Recognition of a CBS domain-containing protein by a helical minibinder

The surface covered in this case centres on a loop near the N-terminus of a CBS domain-containing protein from Streptosporangiales. The loop presents tyrosine, arginine, proline and leucine in succession, and neighbouring helices border it. An 89-residue minibinder lies across it. Every structure and binding outcome described here comes from computation rather than experiment.

Target sequence: MRIANVYRPLVFGCSVSATLPEVARRMTEKNIGALAVLEADRVAGVITERDLVTALATSDDPAGLSAGMCASSDIKTATLDEDTREVARRMLDHGIRHIPVDQDGRLIGMVSMRDLLALETLAP

Starting binder sequence: SKRLEKILKILEKIKKILEKVPSPVPEQIKENLFKNMLEDFLLLDTDDEEELEHAARAYAEHIKRHYPEISPETLERVLELLREAARAQ

From the binder's second helix, E39 and D40 form salt bridges with target R8, while I29 rests against target M1, N5 and L119. From its third helix, A55, A58 and Y59 cover target P9 and L10, H62 and R65 hydrogen-bond to target Y7, and H66 bonds to the backbone of target N5. Each step changes the best design so far, called the reference, and is compared with it.

Taken on its own, the first change, H54Y, is predicted to favor binding. Binder H54, in the third helix, has no steady contact with the target, and the tyrosine only grazes target P9. The larger ring may reach the loop more easily, though so light a touch hardly explains the gain. H54Y enters the reference.

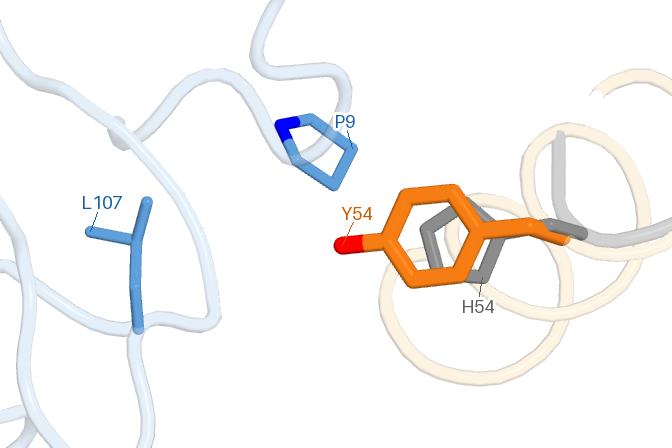
H54Y with target P9 and L107, showing the old side chain in gray, the new one in orange and target residues in blue. Throughout, dashed lines are the polar contacts of just the one model drawn; some don't hold up in repeat predictions, and the text doesn't count them.

Following A58E, the modelled complex shows impaired binding. Binder A58, a turn further along the third helix, sits against target P9, whereas the glutamate variant cannot be placed reliably on the target. A long, charged side chain probably fits poorly where a methyl group meets the nonpolar proline ring. The reference keeps A58.

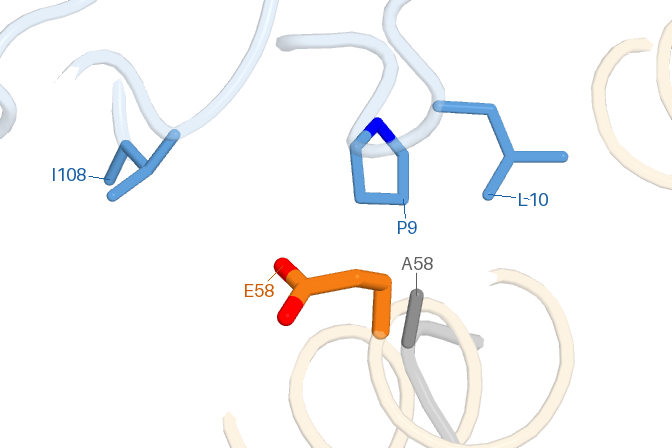
A58E with target P9, L10 and I108.

D40Y appears to impair predicted binding severely. In the second helix, binder D40 pairs with target R8 and lies against target L10. Tyrosine removes the negative charge and adds bulk, either of which could explain why no dependable arrangement of the complex emerges. The change is dropped.

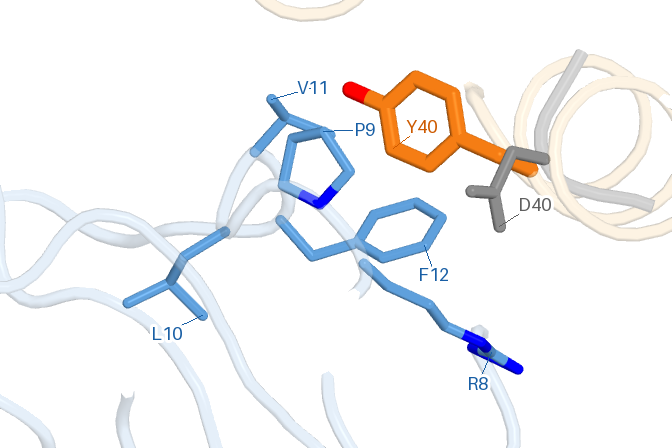
D40Y beside the target loop from R8 to F12.

By itself, Y59L is predicted to disfavor binding. The ring of binder Y59, in the third helix, spans target P9 and L10. With leucine the binder's placement becomes uncertain, which suggests that a branched hydrophobic group cannot stand in for the broad, flat tyrosine. Y59 stays.

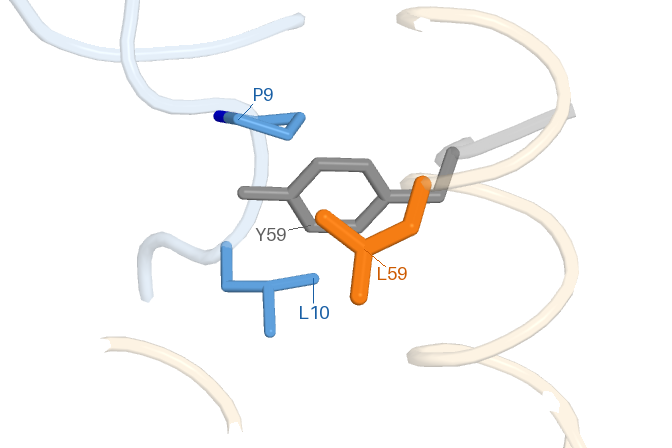
Y59L with target P9 and L10.

Following F41M/L43F, the complex shows essentially unchanged predicted binding. Both positions lie in the binder's second helix, and neither residue tried at 41 steadily touches the target. Binder L43 leans on target K30 and forms a backbone hydrogen bond with it, while phenylalanine only brushes that lysine. The loss seems tolerable here, but the pair is not adopted.

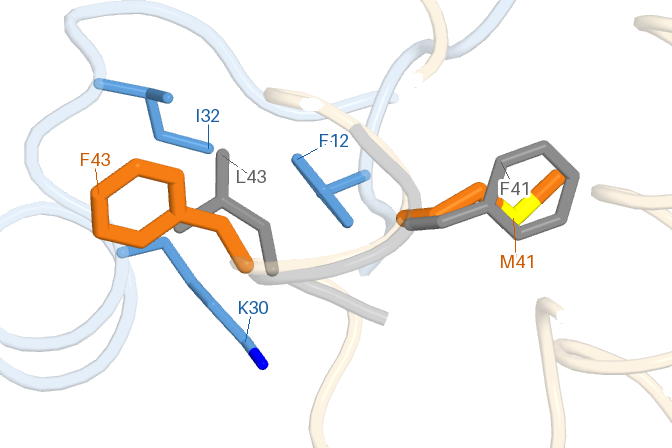
F41M/L43F with target F12, K30 and I32.

L44D/H62E appears to impair computed binding. Binder L44, in the loop after the second helix, lightly touches target F12. Binder H62, in the third helix, hydrogen-bonds to the backbone of target Y7 and fits against Y7 and P9. The variant has no reliable bound geometry. Both changes put an acid near nonpolar groups, so neither can be singled out, and both are discarded.

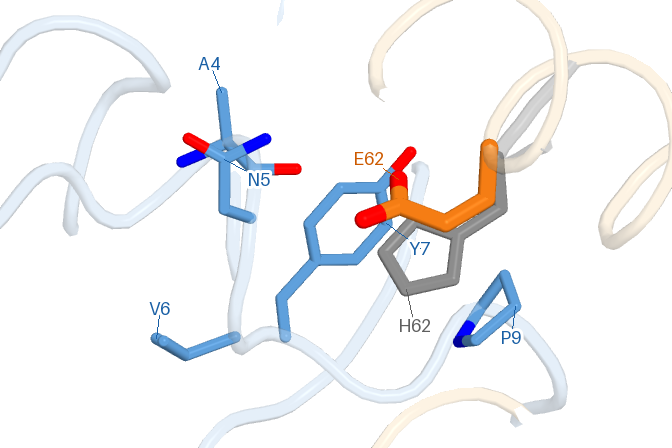
H62E, with the variant laid onto the earlier design's pose, beside target A4, N5, V6, Y7 and P9.

Taken on its own, L43F is predicted to be roughly binding-neutral. The phenylalanine gives up leucine's contacts with target K30 and settles against target N31, while binder E51 gains a salt bridge to K30. These gains and losses may cancel. The reference still carries only H54Y.

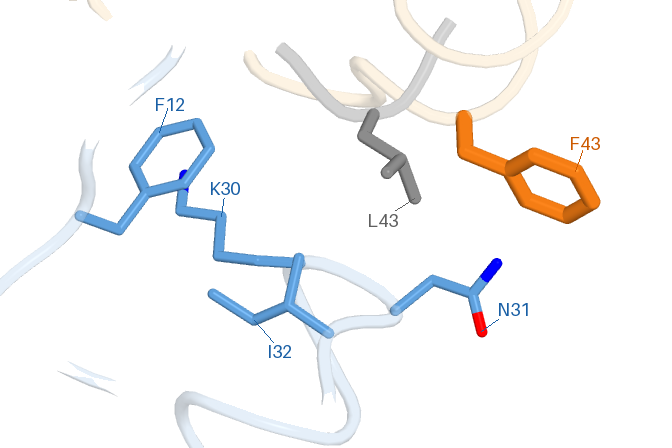
L43F with target F12, K30, N31 and I32.

Following D40V, the modelled complex shows weaker binding. Valine is near aspartate in size and could in principle lie against target L10, but it cannot form the salt bridge to target R8, and the binder finds no well-defined position. Since small and large uncharged replacements both lose ground, the carboxylate is probably what matters. D40 is retained.

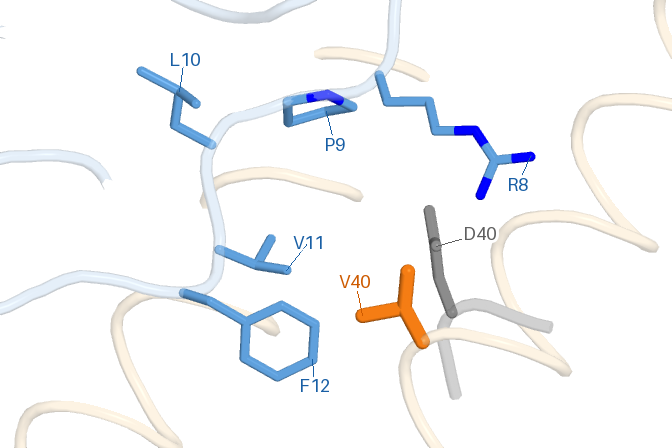
D40V beside target R8, P9, L10, V11 and F12.

H62I is expected to impair binding to the target. Isoleucine offers nonpolar surface for target Y7 and P9, but its side chain cannot replace the histidine's hydrogen bond to the Y7 backbone. The variant's placement is too uncertain to confirm this as the cause. The reference keeps H62.

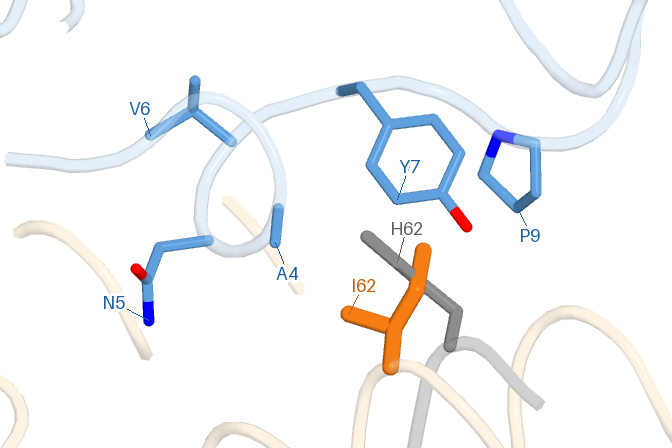
H62I with target A4, N5, V6, Y7 and P9.

Taken together, the changes I29V/L43Y are predicted to favor binding. Early in the binder's second helix, I29 touches target M1 and L119 in the reference, and the shorter valine touches M1 and N5. At the helix's other end, Y43 trades leucine's contacts with target K30 for target N31, and binder E51 gains a salt bridge to K30. L43F produced the same rearrangement without benefit, so the advantage could lie in the valine, the tyrosine hydroxyl or both. The two changes join H54Y in the reference.

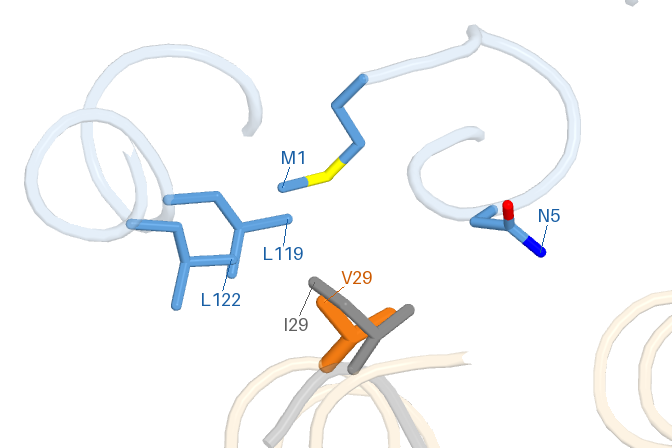
I29V with target M1, N5, L119 and L122.

Following A58F, the complex shows greatly impaired predicted binding. Phenylalanine replaces the methyl group that meets target P9, and no trustworthy bound arrangement remains. Charged and aromatic replacements both do harm here, which points to a shortage of room. A58 stays.

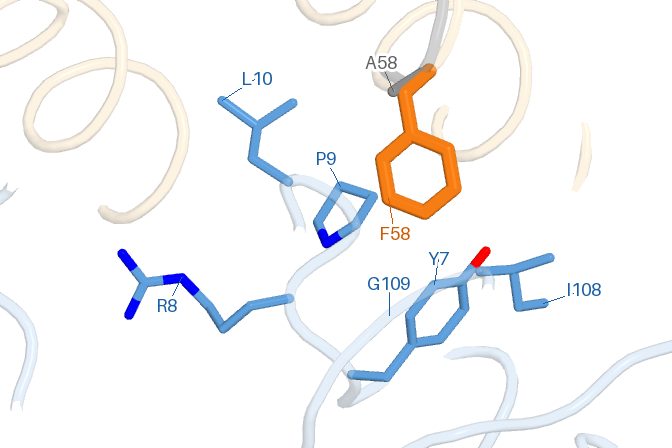
A58F, with the variant laid onto the earlier design's pose, beside target Y7 to L10, I108 and G109.

E39L/Y59F appears to impair computed binding sharply. Leucine removes the salt bridge from binder E39 to target R8, while phenylalanine keeps the ring that covered target P9 and L10 but lacks its hydroxyl. The lost charge is a plausible cause, but the variant cannot be positioned with confidence and neither change is tested alone. The reference stands.

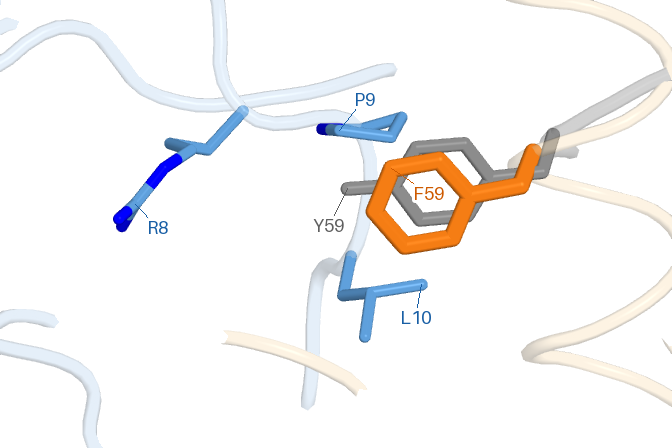
Y59F with target R8, P9 and L10.

Tried alone on the updated reference, H62I is again predicted to disfavor binding. This time the contacts can be read: isoleucine still lies against target Y7 and P9, but the hydrogen bond to the Y7 backbone is gone. Binder N36 also loses a hydrogen bond to target R8, and binder E51 its salt bridge to target K30. Binder Y54 shifts its hydrogen bond from the backbone of target V11 to that of I108, and binder R65 gains contact with target A4. Nonpolar contact alone seems insufficient at position 62, where the histidine may help align the wider interface. H62 is kept.

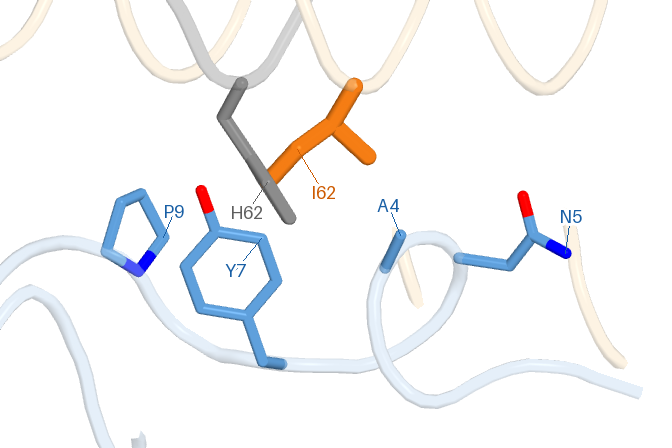
H62I beside target A4, N5, Y7 and P9.

Following V29Q, the modelled complex shows impaired binding. Glutamine touches target M1 and N5 just as valine does, though its polar amide may suit the methionine less well. Elsewhere, binder K35 comes close to the like charge of target R8, and binder R65 loses contact with target L80. Any of these could contribute, and V29 remains.

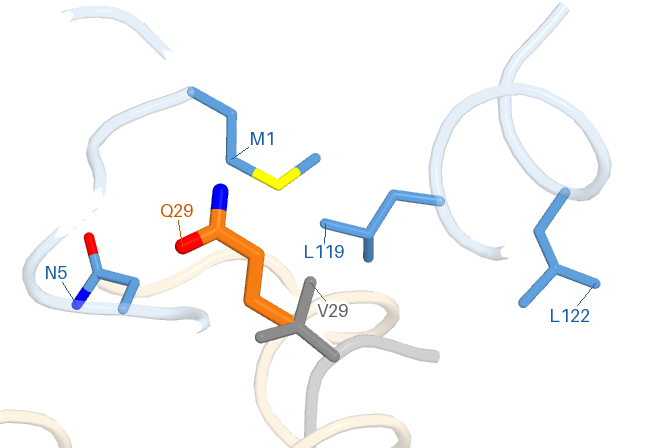
V29Q with target M1, N5, L119 and L122.

L42Q appears to improve predicted binding. Neither residue at this position in the binder's second helix makes steady contact with the target, so the effect is probably indirect. The neighbouring Y43 now rests against target K30, and binder Y43 and L44 each gain a backbone hydrogen bond with that lysine. Glutamine may let the end of the helix settle closer to the target. L42Q is carried forward.

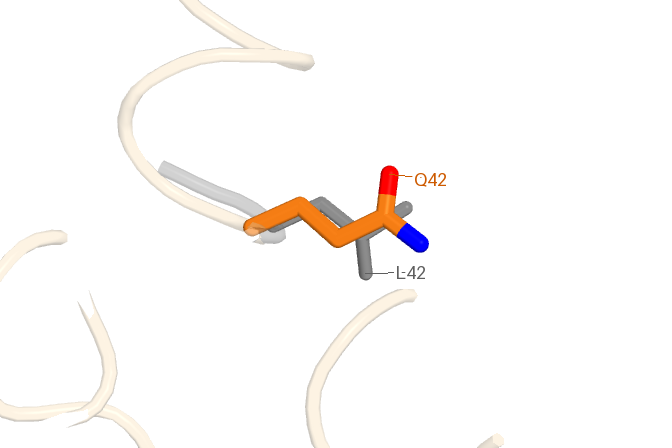
L42Q, with no target residue close enough to be drawn.

Taken on its own, Y43Q is predicted to disfavor binding. Binder Y43 lies against target K30 and N31 and has a backbone hydrogen bond with K30. Glutamine merely skims both residues, and the backbone bond between binder L44 and K30 disappears too. The ring seems to steady this edge of the interface better than a flexible polar chain does. The reference keeps Y43.

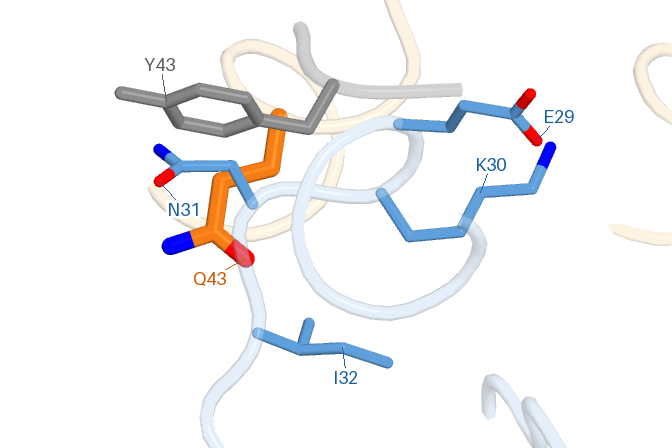
Y43Q with target E29, K30, N31 and I32.

Following L44I, the complex shows greatly improved predicted binding. In the reference, binder loop residue L44 rests on target F12 and has a backbone hydrogen bond with target K30. Isoleucine makes only glancing contact with target L10, F12 and K30, while binder E51 comes to lie against F12. Branching nearer the backbone may reshape the loop and favor that approach, but the contacts do not explain so large a gain. L44I is adopted.

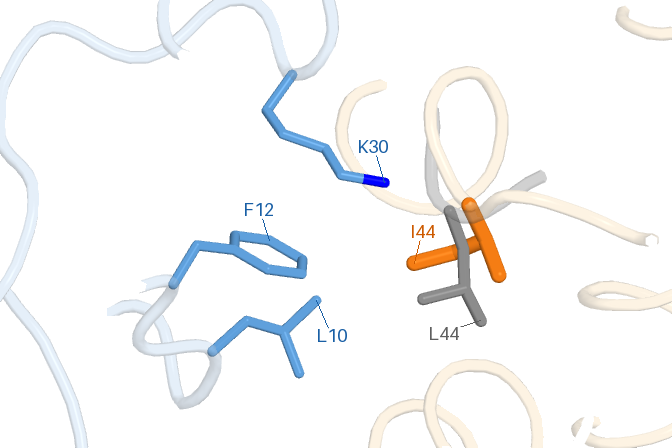
L44I with target L10, F12 and K30.

The best design overall carries I29V/L42Q/L43Y/L44I/H54Y. Its interface is modelled with confidence, and its predicted binding is far better than that of the starting design.

Final binder sequence: SKRLEKILKILEKIKKILEKVPSPVPEQVKENLFKNMLEDFQYIDTDDEEELEYAARAYAEHIKRHYPEISPETLERVLELLREAARAQ

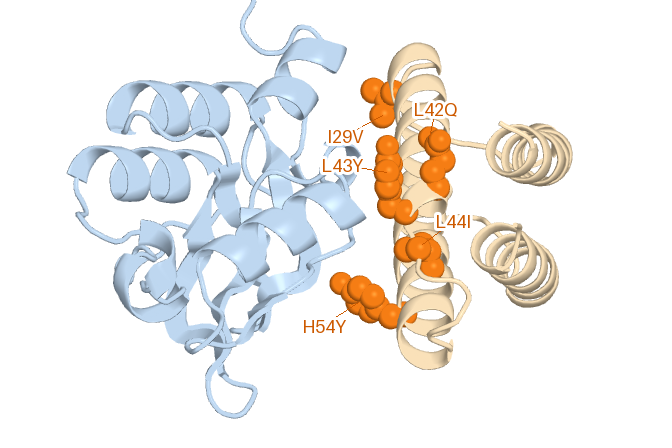
The whole final complex, with the target in pale blue, the binder in pale orange and the side chains that differ from the start as orange spheres.

The predictions favor a binder that closely matches the target loop from Y7 to L10. Target R8 calls for an acid at binder position 40 and probably at 39, where the final design also pairs with target R114. Target P9 and L10 are best covered by a small alanine at 58 and a broad tyrosine at 59, and the Y7 backbone by a hydrogen-bonding histidine at 62. The changes to avoid are larger residues at 58, uncharged ones at 40 and aliphatic ones at 59 or 62.

The predicted gains lie around this centre. They favor tyrosine at binder position 54, which ends up against target L10 and bonded to the V11 backbone, along with glutamine at 42 and isoleucine at 44, both probably acting through other residues. Valine at 29, by target M1, and tyrosine at 43, by target K30 and N31, are favored as a pair, and glutamine is best avoided at either position.